The starting design is an antibody Fv that sits against a mostly helical surface of a bacterial DUF1311 domain-containing protein.

Target sequence: MRFACLLMAGCLGTVALQVQAATGYSQEYIQCMNFSYGKTAKLQKCVKKELKAQNKRLKKNYKTYLELNAGYRNNIRDQHTVWQRKLSQQCKLTMNTQYAQIKQGQCALEMVKDQANLYQSRSYRAGV

Starting design: VH: QVQLVQSGAEVKKPGASVKVSCKASGYTFTDYIIHWVRQAPGQGLEWMGLIDPRKGKTKYHQNFKDRVTMTRDTSISTAYMELSRLRSDDTAVYYCARPDGRYMTLGPLAYWGQGTTVTVSS VL: DIVMSQSPSSLSASVGDRVTITCKSSQSVKLYSNAGDELAWYQQKPGKSPKLLIYWASSLQSGVPDRFSGSGSGTDFTLTISSLQPEDFATYYCQQDIRLPTFGQGTKLEIK

A model of the two together, with the target as the first chain:
């Protein structure tokens, strides 16, 4: 059940909220990016704040994943290490500009969000 | 030691039904999904469906939905697959299999039964 | 259904050879854009059940020799046997489970 819709009268806009929640980014991040009007310093703050939040989420989900899969801890740790190397390689800074730094941060943010989602999905997959 | 032991070979006539059993041991039966996969002679593997033994909920591939029933008896840690209105092209080895992850609906199938040969001939 | 296409369909090789088998899916098998390749490799010998070798594209199942490795992402995947042993002559299947599971048609590996 999509919950924002039930709380708001005339909530045909709940489709947009549910799509944003499905992407895994916070509402604060989406509003921050939308209302920065392209200003580089504001965009960097949006990305940095969300990346901090998503890294916290990743750390929590990784810990839960390890706990629920105790027999495979070494394999899970090895996979996490491989992911960390992939993050460093995929999200390299290729130009020393503010725009390139924002794009690097967005690259890292997407990878961190996706990995946090993956660990959650593999920890809490329920029966049919 | 995780083990899935299946019932023995069956010979059936077209139009009949077959019920294959899969007895689990070495783990908590209700914590893991059971999948059913078949393999016709000389052919590849074909996924048929799965059952969550905790509540008996099932999901079937569309090709079998009208003819397959998957059940379980938790008191004896046994899953069952019944296929009705058998045809000659249902001749196959039928396998039960289990993912490695607890409560994992889909995932790598780490443990397999030994297979049950079902032959459908007139 | 997601179609899994293996290449080659059969292969002759000698003990000690390096063997490569490919698997291509008709749709991405990633659970998320940047993570979660839901791809497994199985070995099957005549008269025996399939045996899981590789899961999540590149993770080696417990008890499987390290001469087996998996690589690839998205739609293109590879199983490699670095130095073929006599017990490796079998049929190999890839399998996706991003949706309802489907298997490749198999690759039969025979002694030369």
């Amino acid at each position: 059940m999509r919950f924002a819709c039930l709380l708001m009268a005339g909530c045909l806009g709940t489709v947009a909220l549910q799509v944003q929640a499905a992407t895994g980014y916070s509402q604060e991040y989406i509003q921050c990016m939308n209302f920065s009007y392209g200003k580089t310093a504001k965009l960097q703050k949006c990305v940095k704040k969300e990346l901090k939040a998503q890294n916290k989420r990743l750390k929590k989900n990784y810990k839960t994943y390890l706990e629920l899969n105790a027999g495979y801890r070494n394999n899970i740790r090895d996979q996490h290490t491989v992911w960390q190397r992939k993050l460093s390689q995929q999200c390299k800074l290729t130009m020393n500009t503010q725009y390139a730094q924002i794009k690097q941060g967005q690259c890292a943010l997407e990878m961190v969000k996706d990995q946090a989602n993956l660990y959650q999905s593999r920890s809490y997959r329920a029966g049919v | 030691q995780v083990q899935l032991v299946q019932s023995g070979a069956e010979v059936k006539k077209p139009g009949a039904s077959v019920k294959v059993s899969c007895k689990a041991s070495g783990y908590t039966f209700t914590d893991y999904i059971i999948h059913w996969v078949r393999q016709a002679p000389g052919q590849g593997l074909e996924w048929m469906g799965l059952i969550d033994p905790r509540k008996g909920k099932t999901k079937y591939h569309q090709n079998f939905k009208d003819r397959v029933t998957m059940t379980r008896d938790t008191s004896i840690s046994t899953a069952y697959m019944e296929l009705s209105r058998l045809r000659s092209d249902d001749t196959a080895v039928y396998y039960c299999a289990r993912p490695d992850g607890r409560y994992m609906t889909l995932g790598p199938l780490a443990y397999w039964g030994q297979g049950t040969t079902v032959t459908v001939s007139s | 259904d997601i179609v899994m296409s293996q290449s080659p369909s059969s292969l002759s090789a000698s003990v000690g050879d390096r063997v490569t088998i490919t698997c291509k899916s008709s749709q991405s098998v990633k659970l998320y854009s940047n993570a979660g390749d839901e791809l497994a490799w199985y070995q099957q010998k005549p008269g025996k059940s399939p045996k899981l070798l590789i899961y999540w594209a590149s993770s080696l199942q417990s008890g499987v020799p390290d001469r087996f490795s998996g690589s690839g992402s998205g739609t293109d995947f590879t199983l490699t046997i670095s130095s073929l042993q006599p017990e490796d002559f079998a049929t190999y299947y890839c399998q996706q489970d991003i949706r309802l599971p489907t298997f490749g048609q198999g690759t039969k590996l025979e002694i030369k």

All structures and binding effects described here are computed, and none has been measured. Residues are numbered sequentially along each chain, not by an antibody scheme.

CDR-L1 lies along the target helix bearing Asp114, Leu118 and Ser121, and light Glu38 forms a salt bridge with target Arg122. CDR-L2 and the adjoining framework meet target Tyr65, Asn75 and Gln79. On the heavy side, CDR-H3 reaches target loop residues Tyr72 and Arg125, while CDR-H2 rests on target Val128. Each mutant is made from, and compared with, the best design so far, called the template.

Problem: What does light S33K, in CDR-L1, do to the interaction?

Solution: The mutation is predicted to be beneficial. Serine contributes only a backbone hydrogen bond to target Asp114, whereas lysine lies against target Glu110 and forms a salt bridge with it. Light Asn34 also gains a hydrogen bond to that glutamate. A long, positive side chain appears to suit this acidic stretch of helix, and the mutant becomes the template.

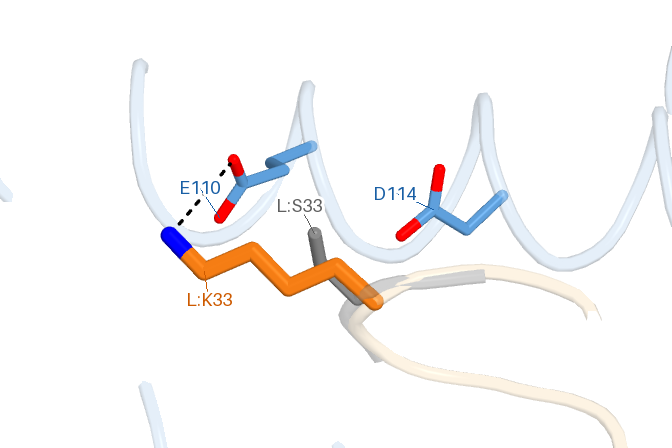
Light S33K near target Glu110 and Asp114, with the old side chain in gray, the new one in orange and target residues in blue. In every panel, a dashed line is a polar contact in that particular model; the discussion ignores those that don't recur across predictions.

Problem: How does light A35Y, in the same loop, fare?

Solution: The modelled interaction gets weaker. Alanine nestles against target Asp114 and Leu118, but with tyrosine the complex cannot be placed reliably. The likely reason is that a ring needs more room than this close approach to the helix allows. The template keeps alanine.

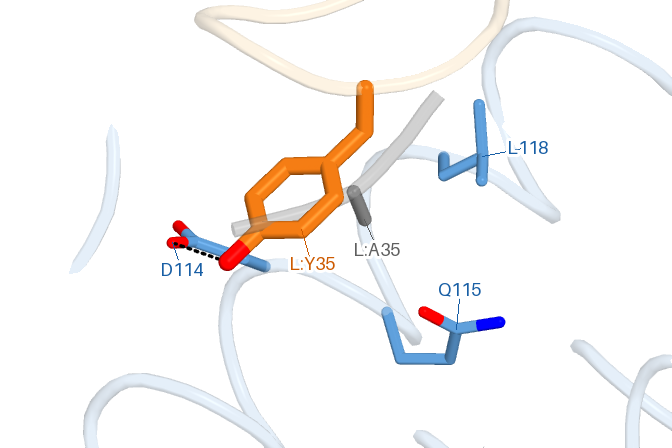
Light A35Y beside target Asp114, Gln115 and Leu118.

Problem: What happens with light S59K, in CDR-L2?

Solution: It is predicted to be strongly deleterious and is dropped. Serine only grazes target Gln79, yet the lysine mutant has no dependable binding geometry. So faint a contact does not explain so large a loss, although lysine's length or charge may be hard to accommodate here.

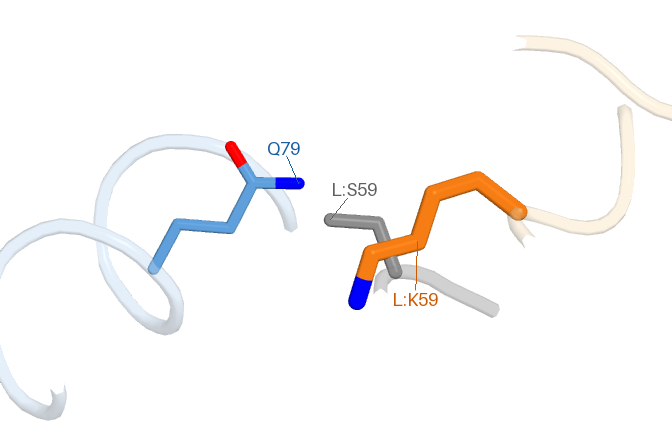
Light S59K beside target Gln79.

Problem: What comes of exchanging aromatic rings in CDR-L1 with light Y32W?

Solution: The modelled interaction gets much weaker, so tyrosine stays. Light Tyr32 lies across target Asp114, Asn117, Leu118 and Ser121, hydrogen bonding to Ser121 and to the backbone of Asn117. Tryptophan yields no trustworthy pose. It is larger and lacks the hydroxyl, so it probably cannot reproduce this combination of shape and polar contact.

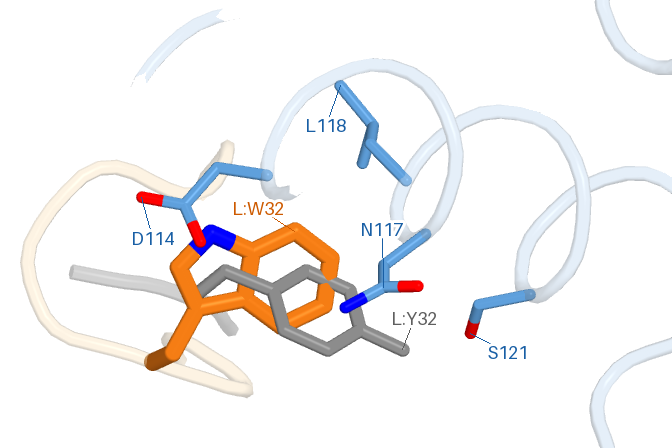
Light Y32W with target Asp114, Asn117, Leu118 and Ser121.

Problem: How does a small polar residue behave there, in light Y32S?

Solution: This mutation is also predicted to be highly deleterious, and the template is unchanged. The mutant's position on the target is uncertain. Serine has a hydroxyl, but presumably holds it too near the backbone to reach tyrosine's partners, and it has no ring to cover target Leu118.

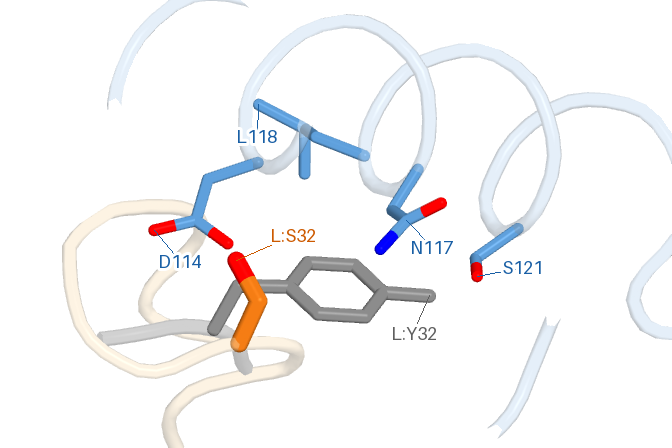
Light Y32S with target Asp114, Asn117, Leu118 and Ser121.

Problem: What is the effect of adding a positive charge to CDR-L1 with light N34K?

Solution: The result is a far weaker modelled interaction. Asparagine hydrogen bonds to target Glu110 and Asp114 and fits against Met111, while the lysine mutant finds no convincing placement. Nearby acids do not guarantee that a lysine fits, and this site seems to depend on a compact amide's geometry. Asparagine is retained.

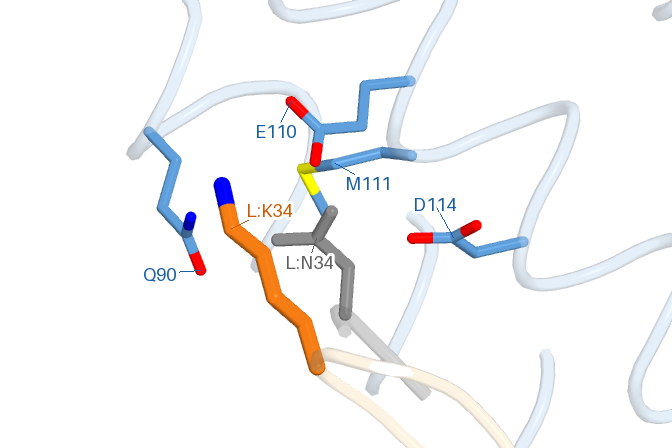
Light N34K among target Gln90, Glu110, Met111 and Asp114.

Problem: Does heavy M104S, in CDR-H3, change anything?

Solution: It is predicted to be neutral. Methionine just brushes target Arg125, and serine instead hydrogen bonds to the backbone of target Arg122. Meanwhile, light Tyr32 loses its bond to the target Asn117 backbone. These changes may cancel, or each may matter little. The template keeps methionine.

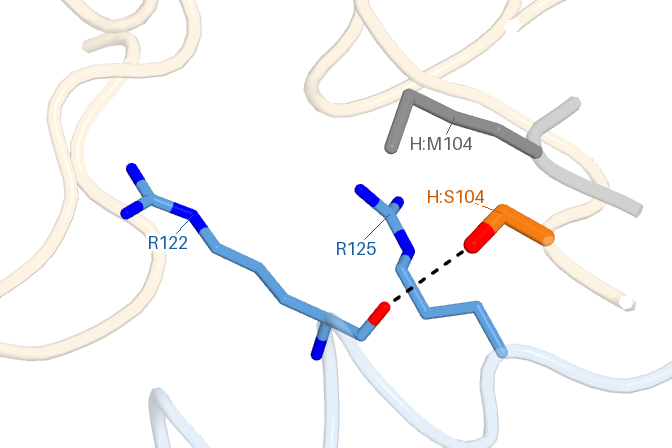
Heavy M104S near target Arg122 and Arg125.

Problem: What follows from light W56S, in CDR-L2?

Solution: The modelled interaction becomes much weaker, and the mutant is set aside. Tryptophan presses against target Tyr65 and Arg122, and with serine no reliable complex emerges. A broad indole ring is a good partner for both aromatic and arginine side chains, and serine is probably too small to span them.

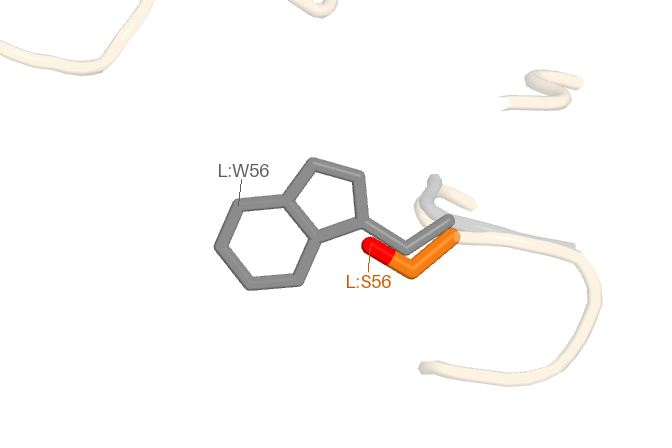
Light W56S, with the old binder laid onto the new pose.

Problem: How does removing a charge from CDR-H3 with heavy D100S play out?

Solution: The predicted effect is neutral. Aspartate rests against target Tyr72, whereas serine hardly reaches it. This suggests that aspartate's charge and packing bring little net benefit beside the ring. The template stays as it is.

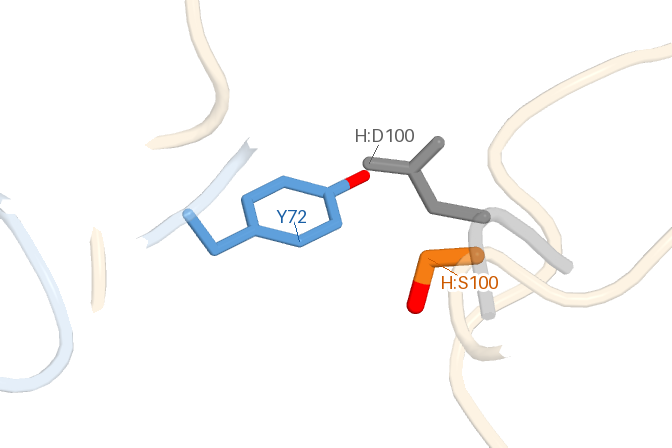
Heavy D100S beside target Tyr72.

Problem: What happens when light Y32G puts glycine into CDR-L1?

Solution: The mutation is predicted to be severely deleterious and is not kept. Glycine has no side chain to replace tyrosine's contacts from target Asp114 to Ser121, and the binding pose is unresolved. Extra flexibility may contribute, but the simplest reading of the tryptophan, serine and glycine mutants together is that tyrosine's particular fit matters.

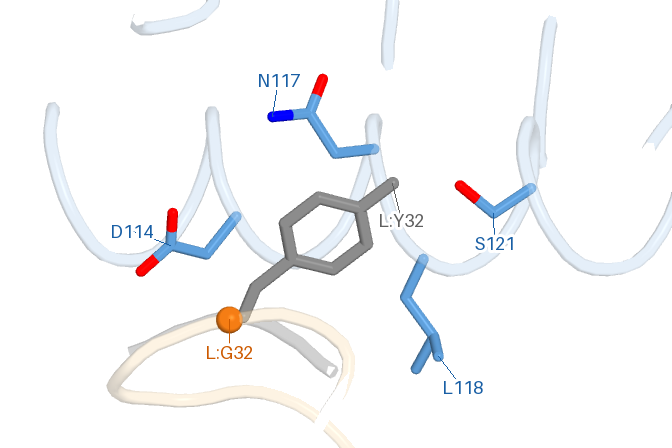
Light Y32G with target Asp114, Asn117, Leu118 and Ser121.

Problem: What does turning an amide into an acid do, in light N34D?

Solution: It makes the modelled interaction weaker, so asparagine remains. Aspartate gives up the hydrogen bonds to target Glu110 and Asp114 and puts a negative charge close to the latter. Its CDR-L1 neighbors, light Tyr32, Lys33 and Ala35, lose contacts too. New ones appear elsewhere, including backbone bonding between heavy Arg102 and target Leu68, but do not compensate. Repulsion is a likely cause, and with lysine also disfavored, a neutral hydrogen bond donor seems best here.

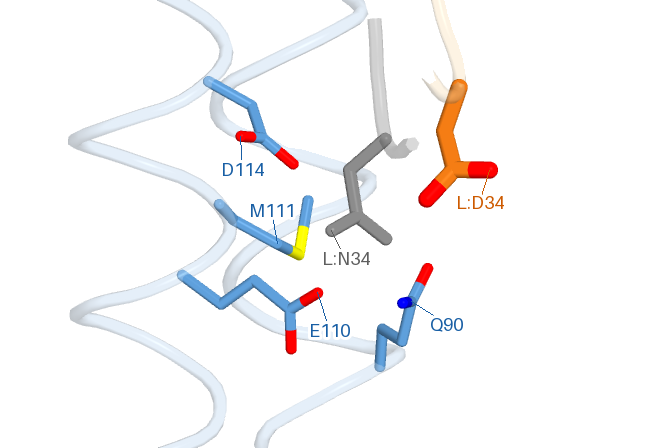
Light N34D among target Gln90, Glu110, Met111 and Asp114.

Problem: Does trimming a methyl group from CDR-H3 with heavy T105S matter?

Solution: The modelled interaction is about unchanged. Threonine skims target Arg125 and Ala126, while serine hydrogen bonds to the Arg125 backbone and settles against Ala126. The backbone of light Ile98 also gains a bond to target Arg125. Added hydrogen bonds need not help, perhaps because they replace bonds to water. The mutation is not carried forward.

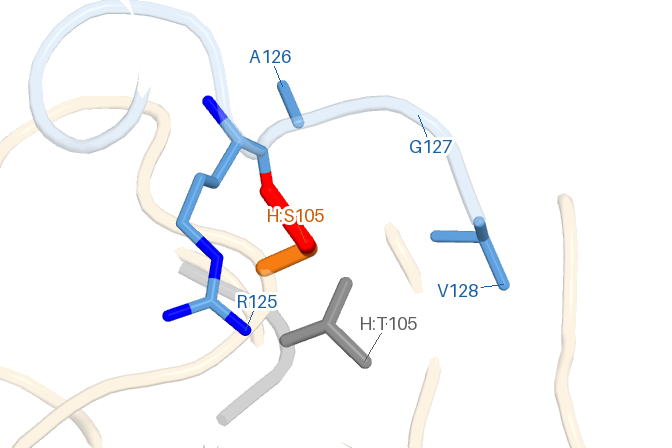
Heavy T105S alongside target Arg125, Ala126, Gly127 and Val128.

Problem: How does light Y55L, in the framework just before CDR-L2, fare?

Solution: It is predicted to be strongly beneficial, and the mutant becomes the template. Tyrosine hydrogen bonds to target Asn75, whereas leucine sits against both Asn75 and Tyr72. CDR-H3 engages more as well: heavy Asp100 meets target Gly71 and bonds through its backbone to target Tyr72, and heavy Arg102 pairs backbones with target Leu68. Light Tyr32 loses its bond to target Asn117. A smaller, nonpolar side chain plausibly lets both chains close in around target Tyr72.

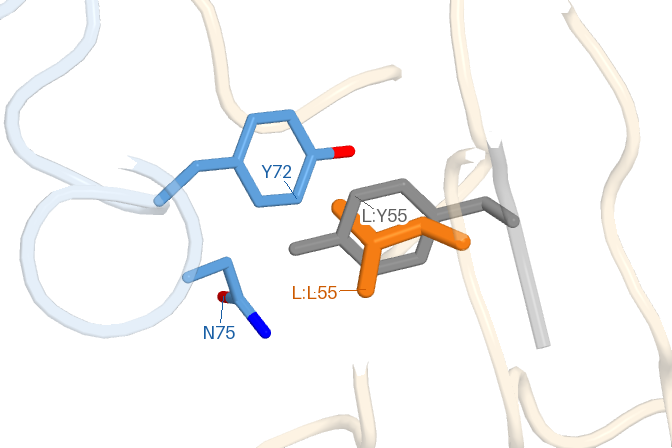
Light Y55L near target Tyr72 and Asn75.

Problem: What does heavy M in place of aspartate, D100M, do in CDR-H3?

Solution: The modelled interaction gets stronger, and the mutation joins the template. Aspartate contacts target Gly71 and Tyr72, while methionine lies against Asn69 and Tyr72. Light Gln61 gains packing and a hydrogen bond with target Tyr72, and light Trp56 gains contact with target Tyr65. Some CDR-H3 contacts disappear, including backbone bonds to target Tyr72. Since serine is neutral here, the gain probably reflects methionine's nonpolar reach more than the loss of charge, though the two mutants come from different templates.

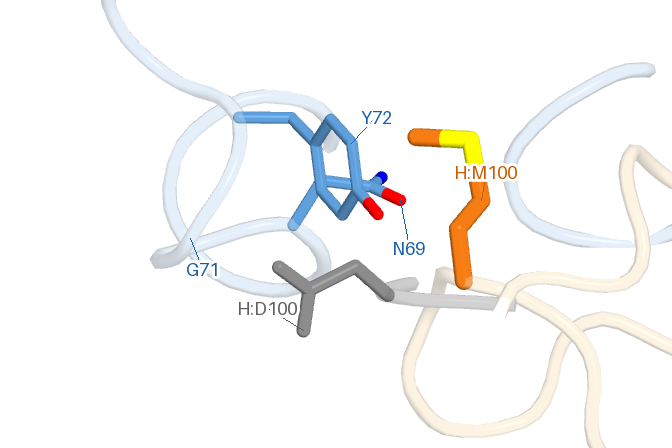
Heavy D100M near target Asn69, Gly71 and Tyr72.

The best design overall combines light S33K/Y55L with heavy D100M. Its modelled interaction is much stronger than that of the starting design, and its interface is predicted with confidence.

Final design: VH: QVQLVQSGAEVKKPGASVKVSCKASGYTFTDYIIHWVRQAPGQGLEWMGLIDPRKGKTKYHQNFKDRVTMTRDTSISTAYMELSRLRSDDTAVYYCARPMGRYMTLGPLAYWGQGTTVTVSS VL: DIVMSQSPSSLSASVGDRVTITCKSSQSVKLYKNAGDELAWYQQKPGKSPKLLILWASSLQSGVPDRFSGSGSGTDFTLTISSLQPEDFATYYCQQDIRLPTFGQGTKLEIK

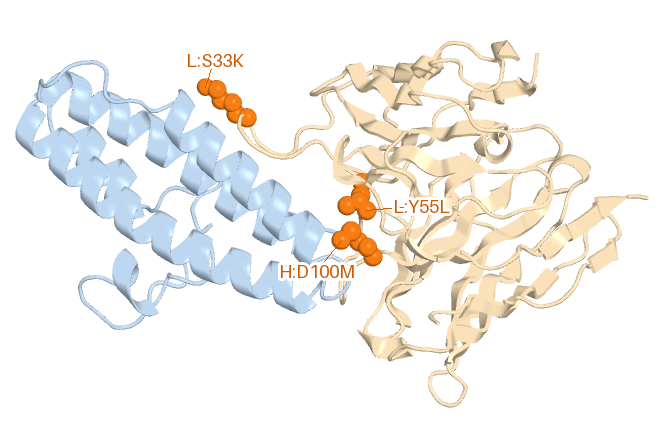
The whole final complex, with the target in pale blue, the binder in pale orange and side chains that differ from the start as orange spheres.

Against this target, the predictions favor a CDR-L1 closely fitted to the helix around target Asp114. That means tyrosine at light 32 to cover the helix and bond to target Ser121, lysine at light 33 to pair with target Glu110, a neutral amide at light 34 and a small residue at light 35. They also favor tryptophan at light 56, spanning target Tyr65 and Arg122, and nonpolar side chains around target Tyr72, namely leucine at light 55 and methionine at heavy 100. Heavy 104 and 105 each tolerate serine without gain.

The predictions argue against replacing light Tyr32, shrinking light Trp56, placing either charge at light 34, adding bulk at light 35 or putting lysine at light 59.